The target is a lytic transglycosylase domain-containing protein from Puniceicoccales.

Target sequence: MKQFLKKLINHPTWFCLTCLTLGSLTGLLNGLSSRPSAPRPATPERVWRYIAQEAPKRGIDPQFVYAIAWAESSLNPRASSGYANGMMQLSEIAWDEVSNTSYQLAWNWHTNVYVAIDYLAFCKNFLEQNGHFSYPLLAACYRYGPYKVKAANYSLSQLPAPSNRIYQQLFAGNTAPVKTP

Starting nanobody binder, numbered sequentially along the chain: QVQLVESGGGPVEAGGSLRLSCAASGRTSRIKAFAWFRQAPGKEREFLSVLFLKRNRTSIADSVKGRFTMSRDPAKITVYLQMNGLKPEDTAVYYCAAITHALTGDYRDPENLDDWGQGTQVTVSS

Co-folded model of the target and the binder:
């Protein structure tokens, strides 16, 4: 609770205020259908609904994606580790692997989740090309990077054990360790 | 395989400036980002800056923000660290690192980076 409040104080509305101001003026120049809108609040129901819509399009279990969102930030769109930002805790290098959009959009939870699902699809394809796709290994790819997983010979026992309880369950083969709304 | 060679180090008086260079060779098309670190005597490697090649974006550590800047030569696989207002506490070996694959770990942790130069000494006299 204290950590959540401190994060809100740091950058609570900067992105939203910028989007509202620029969106109102800029949308008129580009036509009404292209006007940027403020990010919708990140309620568990809205996050789940968006994941349920987008994850299957890339052949990924939406319950798995939702579990990662909880493990990485507890659904907090303002989360930051200094090198990874937003709800899914993407690094800029991971973002740039799959997206041509600005990393400043990592603070928008909708875009952050969208790019994270693309990154999971990249990791899934990496594992499939090497003959090693499984959801525990996909979780390890997201946590440590696909090349660390490859260097470990696709063996979870050769990787650091996660301290996060959701990641522990994902590594153990529970693809849906978090109840959806 | 990526090879990195730092240059431009040397002695400098306090308040002075240096520009370090890092030239990359080998499979340079695989490079996604460059980073600068330094290691002062008896200390661990300290992250200074990163340059993400896709958008030519930089991030600078708070400890040197306003004094150090990172840039690249778009015609060559070379990155630079411009160091201004140098202080005796900036005395260190300066290392260039390259990130050649998707990395989800903390790029500020030197154990997560595999491609390093041999370093160049910077010595700032009082």
């Amino acid at each position: 609770m204290k950590q959540f409040l401190k994060k809100l104080i740091n950058h609570p509305t900067w992105f939203c205020l910028t989007c509202l101001t620029l969106g109102s003026l800029t949308g008129l120049l580009n036509g009404l259908s292209s006007r940027p809108s403020a990010p919708r609040p990140a309620t568990p129901e809205r996050v789940w609904r968006y994941i349920a819509q987008e994850a299957p399009k890339r052949g990924i279990d939406p319950q798995f994606v939702y579990a990662i969102a909880w493990a990485e930030s507890s659904l907090n769109p303002r989360a930051s580790s200094g090198y990874a930002n937003g709800m899914m805790q993407l690094s800029e290098i991971a973002w740039d692997e799959v997206s041509n959009t600005s990393y400043q959009l990592a603070w928008n939870w909708h875009t952050n989740v969208y790019v994270a699902i693309d990154y999971l699809a990249f990791c899934k394809n990496f594992l499939e090309q090497n003959g090693h796709f499984s959801y525990p290994l996909l979780a390890a790819c997201y946590r440590y990077g696909p090349y660390k997983v490859k260097a470990a010979n696709y063996s979870l026992s050769q990787l650091p054990a996660p301290s996060n309880r959701i990641y522990q369950q994902l590594f153990a083969g529970n693809t849906a360790p978090v109840k959806t709304p | 395989q990526v090879q990195l060679v730092e240059s431009g180090g040397g002695p400098v008086e306090a308040g002075g400036s240096l520009r370090l260079s890092c030239a990359a060779s080998g499979r340079t098309s695989r490079i996604k980002a460059f980073a600068w670190f330094r290691q002062a005597p008896g200390k661990e490697r300290e992250f200074l800056s990163v340059l993400f090649l896709k958008r030519n974006r930089t991030s600078i550590a708070d400890s040197v923000k306003g004094r150090f800047t990172m840039s690249r030569d778009p015609a060559k696989i070379t990155v630079y660290l411009q160091m201004n207002g140098l202080k005796p506490e900036d005395t260190a070996v300066y290392y260039c690192a390259a990130i050649t694959h998707a990395l989800t770990g903390d790029y500020r942790d030197p154990e997560n980076l595999d491609d390093w130069g041999q370093g160049t000494q910077v010595t700032v006299s009082s």

All structures and binding outcomes here are computational predictions, not measurements.

## Candidate 1: D106Q+N112D

In the binder's CDR3 loop, Asp106 rests against target Tyr83, while Asn112 grazes target Lys148. Put simply, D106Q+N112D is predicted to make the binder hold the target far less tightly.

No reliable bound arrangement emerges, so there are no new contacts to read, and neither edit can be blamed alone. The starting design remains the current lead.

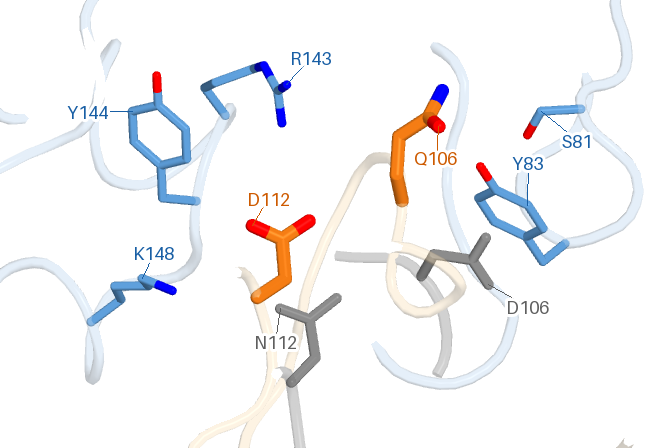
D106Q+N112D near target Tyr83 and Lys148, with old side chains gray, new ones orange and target residues blue. The close-ups each come from a single predicted structure, whose polar contacts are dashed; the text goes by what most predictions agree on, which may be fewer bonds.

## Candidate 2: H101T

His101, also in CDR3, lies against target Tyr147. The H101T variant loses predicted affinity and is dropped.

Thr101 still touches that tyrosine, but a small branched side chain probably covers an aromatic ring less well than histidine does. Contacts also slip elsewhere, including that of binder Leu103 with target Ile93.

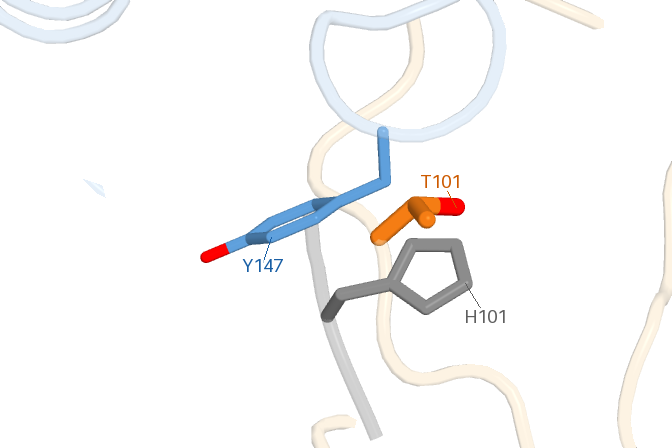
H101T beside target Tyr147.

## Candidate 3: A102S

The neighboring binder residue, Ala102, sits against target Glu97. Adding A102S should make binding weaker, so alanine stays.

Ser102 leaves Glu97 and only brushes target Tyr147 and Lys148, while binder Thr104 loses its hydrogen bond to the backbone of target Gly145. The added hydroxyl may nudge the loop without finding a partner.

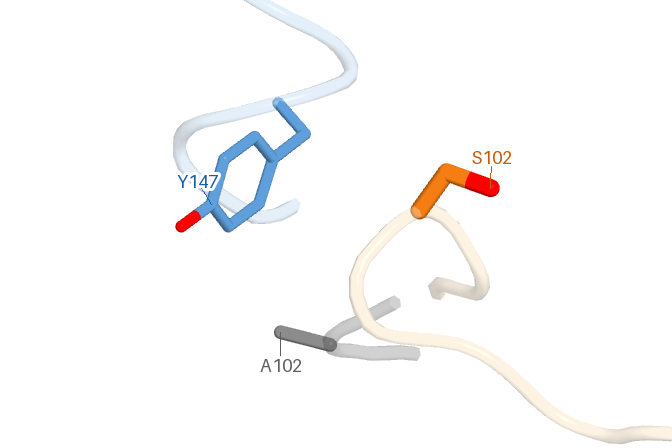
A102S near target Tyr147, with the old binder overlaid on the new pose.

## Candidate 4: I99L

Ile99 in CDR3 makes a hydrophobic contact with target Ile93. Under I99L, the interface is expected to weaken, and the current lead stands.

Leu99 still meets Ile93, but binder Leu103 no longer does. Moving the side chain's branch point may disturb the fit of nearby residues, even with size and hydrophobicity preserved.

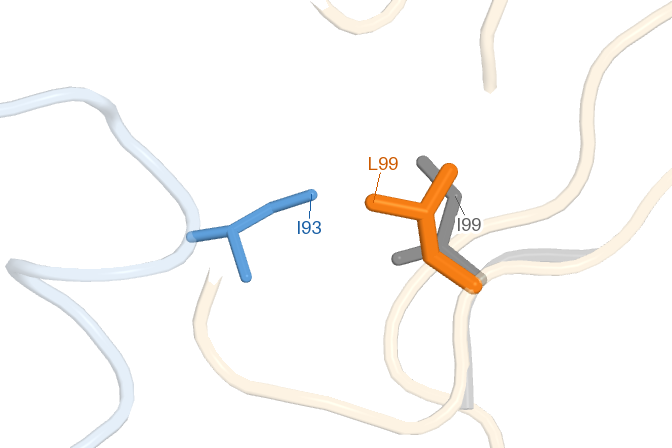
I99L beside target Ile93.

## Candidate 5: R108L

Arg108 in CDR3 hydrogen-bonds to the backbone of target Ser81 and lies along target Gly82. Set against the current lead, R108L shows far inferior predicted binding and is discarded.

The variant cannot be placed on the target with confidence. Leucine's side chain cannot donate a hydrogen bond, so the edit plausibly removes an anchor to this target loop.

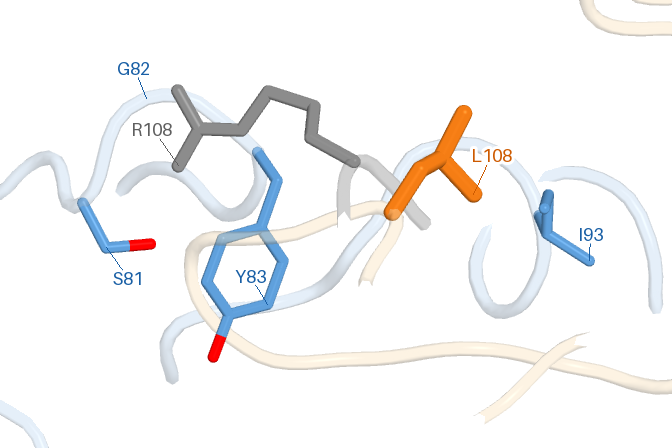
R108L overlaid on the earlier design's pose, near target Ser81, Gly82 and Tyr83.

## Candidate 6: K54N

Lys54 in CDR2 leans on target Asp96 and hydrogen-bonds to target Asn100 and the backbones of Asp96 and Ser99. The K54N variant is predicted to lose affinity, so lysine is retained.

Asn54 keeps the Asp96 contact but none of those hydrogen bonds. Although polar, asparagine is probably too short to reach the same partners.

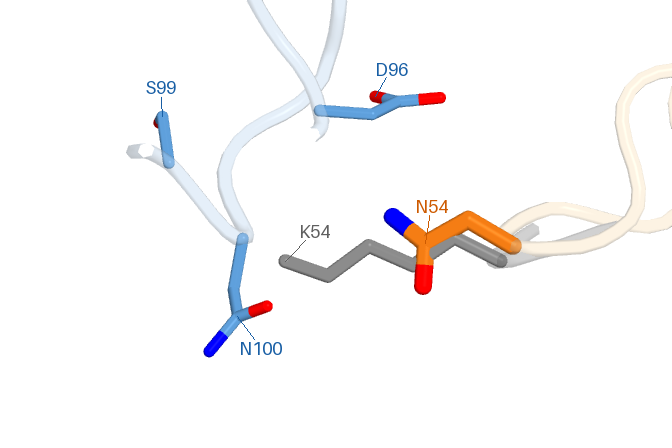
K54N near target Asp96, Ser99 and Asn100.

## Candidate 7: L103W+D106I

Leu103 in CDR3 touches target Ile93 and hydrogen-bonds through its backbone to target Ser91. Binder Asp106 contacts target Tyr83. In short, L103W+D106I makes the modelled binding far looser, and neither edit is kept.

The bound geometry is too uncertain to interpret. Tryptophan may be too bulky, losing the aspartate may be costly, or both.

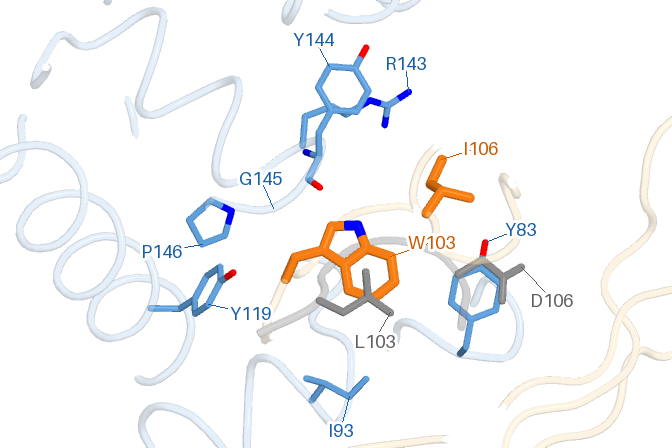
L103W+D106I among target Tyr83, Ile93, Tyr119 and Tyr144.

## Candidate 8: L103Y+R108Y

Tyrosines replace binder Leu103, which contacts target Ser91 and Ile93, and binder Arg108, which contacts target Ser81 and Gly82. The L103Y+R108Y variant loses a great deal of predicted affinity and is set aside.

No dependable complex is predicted. Given R108L, losing the arginine could be enough, so this pair says little about tyrosine at position 103.

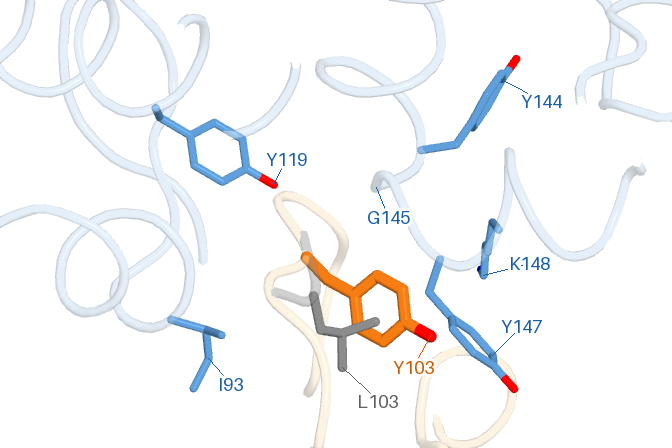
L103Y near target Ile93, Tyr119 and Tyr147.

## Candidate 9: R57T

Arg57 in CDR2 forms a salt bridge with target Glu92. Adding R57T should make binding tighter, and this candidate becomes the current lead.

Thr57 hydrogen-bonds to the same glutamate. A short side chain may secure it with less loss of flexibility than arginine does. CDR3 contacts also shift, which may contribute: binder Ala102 gains target Phe122 and Tyr147, although binder Leu103 loses target Ile93.

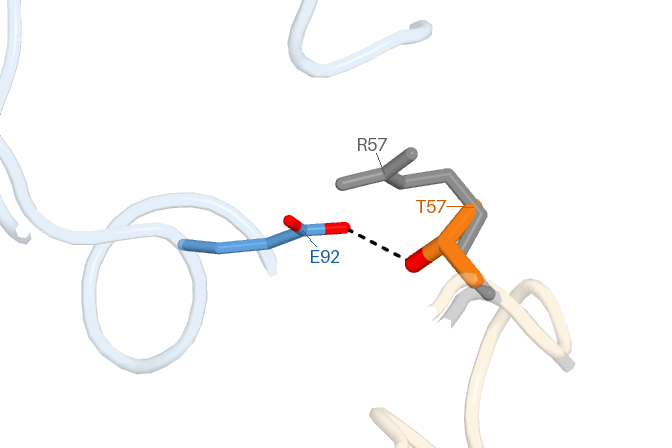
R57T beside target Glu92.

## Candidate 10: R108G

In the current lead, Arg108 bonds to the backbone of target Ser81 and touches target Gly82 and Tyr83. Under R108G, the computed interface becomes much weaker, so arginine stays.

The variant has no trustworthy placement. Glycine removes the side chain and frees the backbone. As leucine also fares badly, arginine's reach and polar tip probably both matter.

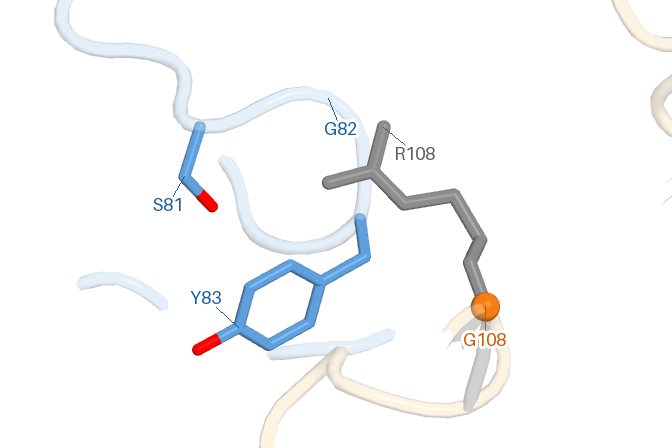
R108G overlaid on the earlier design's pose, near target Ser81, Gly82 and Tyr83.

## Candidate 11: L103T

Binder Leu103 now makes only its backbone hydrogen bond to target Ser91. Compared with the current lead, L103T shows superior predicted binding and is carried forward with R57T.

Thr103 keeps that bond and restores contact with target Ile93. Binder Thr104 trades hydrogen bonds to target Tyr119 and Cys141 for one to the backbone of target Tyr142. A compact residue seems to seat the loop better, consistent with the poor results of the pairs that put aromatics here.

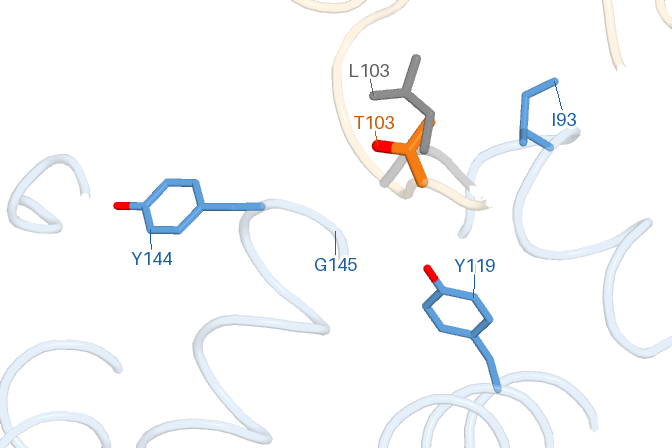
L103T near target Ile93, Tyr119 and Tyr144.

## Candidate 12: K32R+T104N

Lys32 in CDR1 touches target Ile93 and forms a salt bridge with target Glu97. Thr104 in CDR3 contacts target Tyr119 and bonds to the backbone of target Tyr142. The K32R+T104N variant is expected to gain affinity, and both edits join the current lead.

Arg32 keeps the salt bridge but leaves Ile93, which binder Ala33 and Tyr107 now touch. Asn104 gives up Tyr142 and hydrogen-bonds to the target's Gln89 backbone and to both the backbone and side chain of Ser91. It also nestles against target Ala94 and Tyr119, bonding to the latter through its own backbone.

An amide can both donate and accept hydrogen bonds, making this network a plausible source of the gain, but neither edit is tested alone.

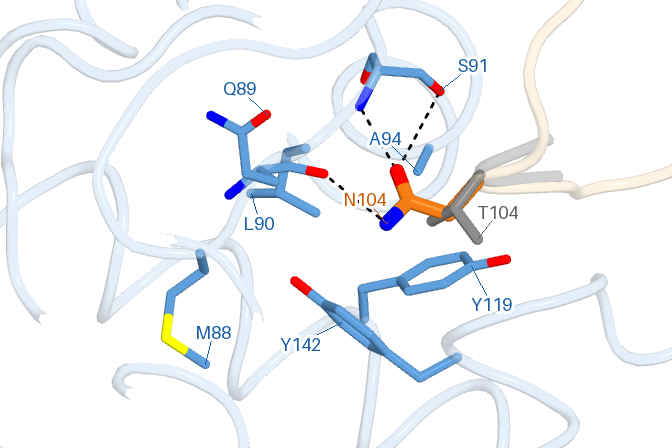
T104N among target Gln89, Ser91, Ala94, Tyr119 and Tyr142.

## Candidate 13: F52W+G105A

Phe52 in CDR2 covers target Glu92 and Ile93, while Gly105 in CDR3 skims target Tyr83, Ser91 and Arg143. Put simply, F52W+G105A is predicted to loosen binding greatly, and the pair is rejected.

Trp52 keeps both contacts and adds a hydrogen bond to Glu92, and Ala105 meets target Tyr144. These gains do not explain the result. Either larger residue might strain the fit, as binder Ala33, Lys54 and Arg55 all lose contacts.

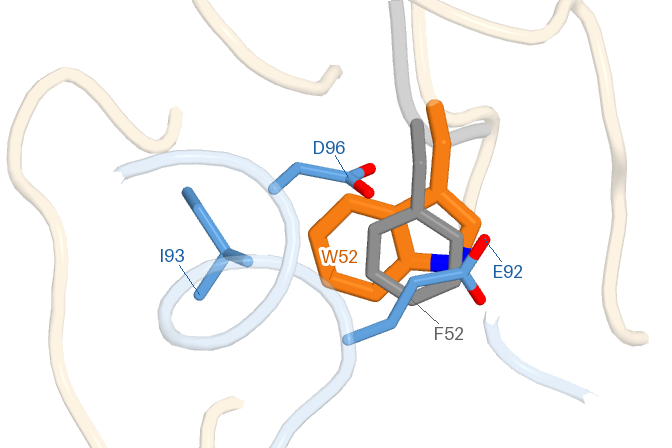
F52W near target Glu92, Ile93 and Asp96.

## Candidate 14: A102Y

Binder Ala102 now fits against target Glu97 and Phe122. The A102Y variant suffers a large loss of predicted affinity, leaving the current lead unchanged.

Tyr102 keeps those neighbors and reaches target Pro146 and Tyr147, but contacts in CDR1 and CDR2 are lost. The ring may shift how the binder sits. Together with A102S, this suggests a site suited to a small, nonpolar side chain.

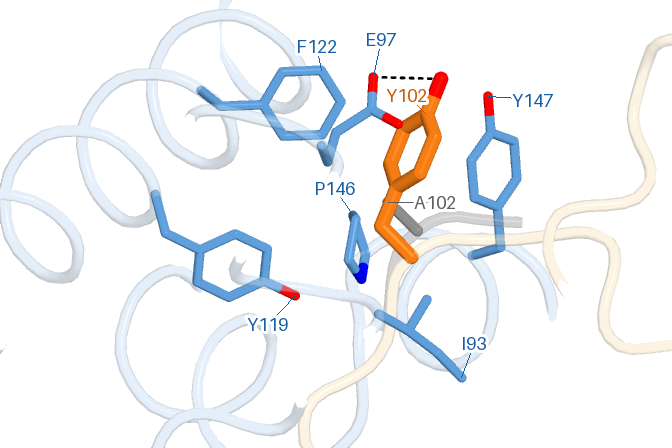
A102Y among target Glu97, Phe122, Pro146 and Tyr147.

## Candidate 15: D106L

Binder Asp106 still rests against target Tyr83. Adding D106L should make binding much weaker, so the edit is not kept.

Leu106 also touches Tyr83, but the backbone hydrogen bond between binder Thr103 and target Ala94 disappears. Aspartate may help shape CDR3, which would also fit the results of the pairs containing D106Q and D106I.

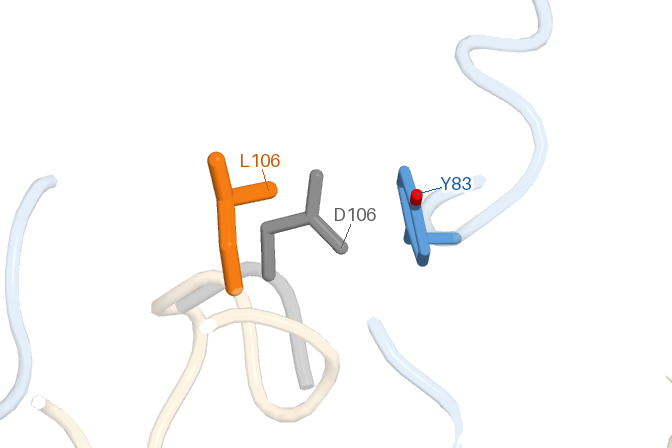
D106L beside target Tyr83.

## What the predictions favor

The best design is K32R+R57T+L103T+T104N, with a confidently modelled interface and far better predicted binding than the start.

Final sequence: QVQLVESGGGPVEAGGSLRLSCAASGRTSRIRAFAWFRQAPGKEREFLSVLFLKRNTTSIADSVKGRFTMSRDPAKITVYLQMNGLKPEDTAVYYCAAITHATNGDYRDPENLDDWGQGTQVTVSS

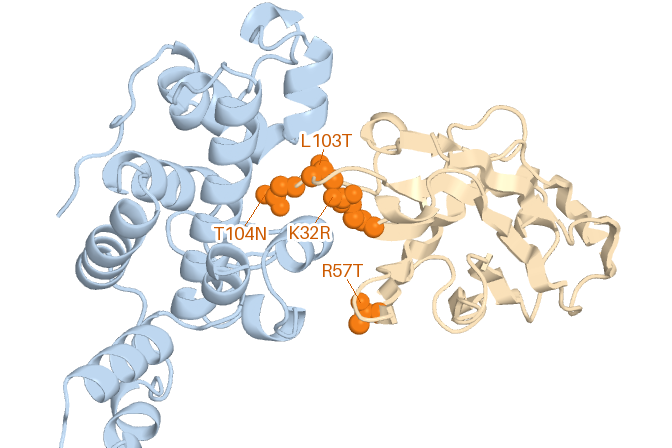
The final complex, with the target pale blue, the binder pale orange and side chains that differ from the start as orange spheres.

Along the target's stretch from Glu92 to Thr101, the predictions favor a positive residue at binder position 32 facing Glu97, and hydrophobic binder residues Phe52 and Ile99 against Ile93. They also favor lysine's long reach to the target backbone at position 54, and a short hydrogen-bonding threonine at 57.

In CDR3, they favor His101 against target Tyr147, a small nonpolar Ala102 and a compact Thr103. Asn104, tested only together with Arg32, supplies hydrogen bonds around target Ser91. Binder Asp106 and Arg108 are best preserved against the target loop from Ser81 to Tyr83.

The predictions disfavor replacing either of those two residues, shortening Lys54, or adding bulk at 102. Larger residues at 52, 103 and 105 are also suspect, though seen only in paired edits. Extra local contacts do not ensure better predicted binding, so judge each edit across the whole interface.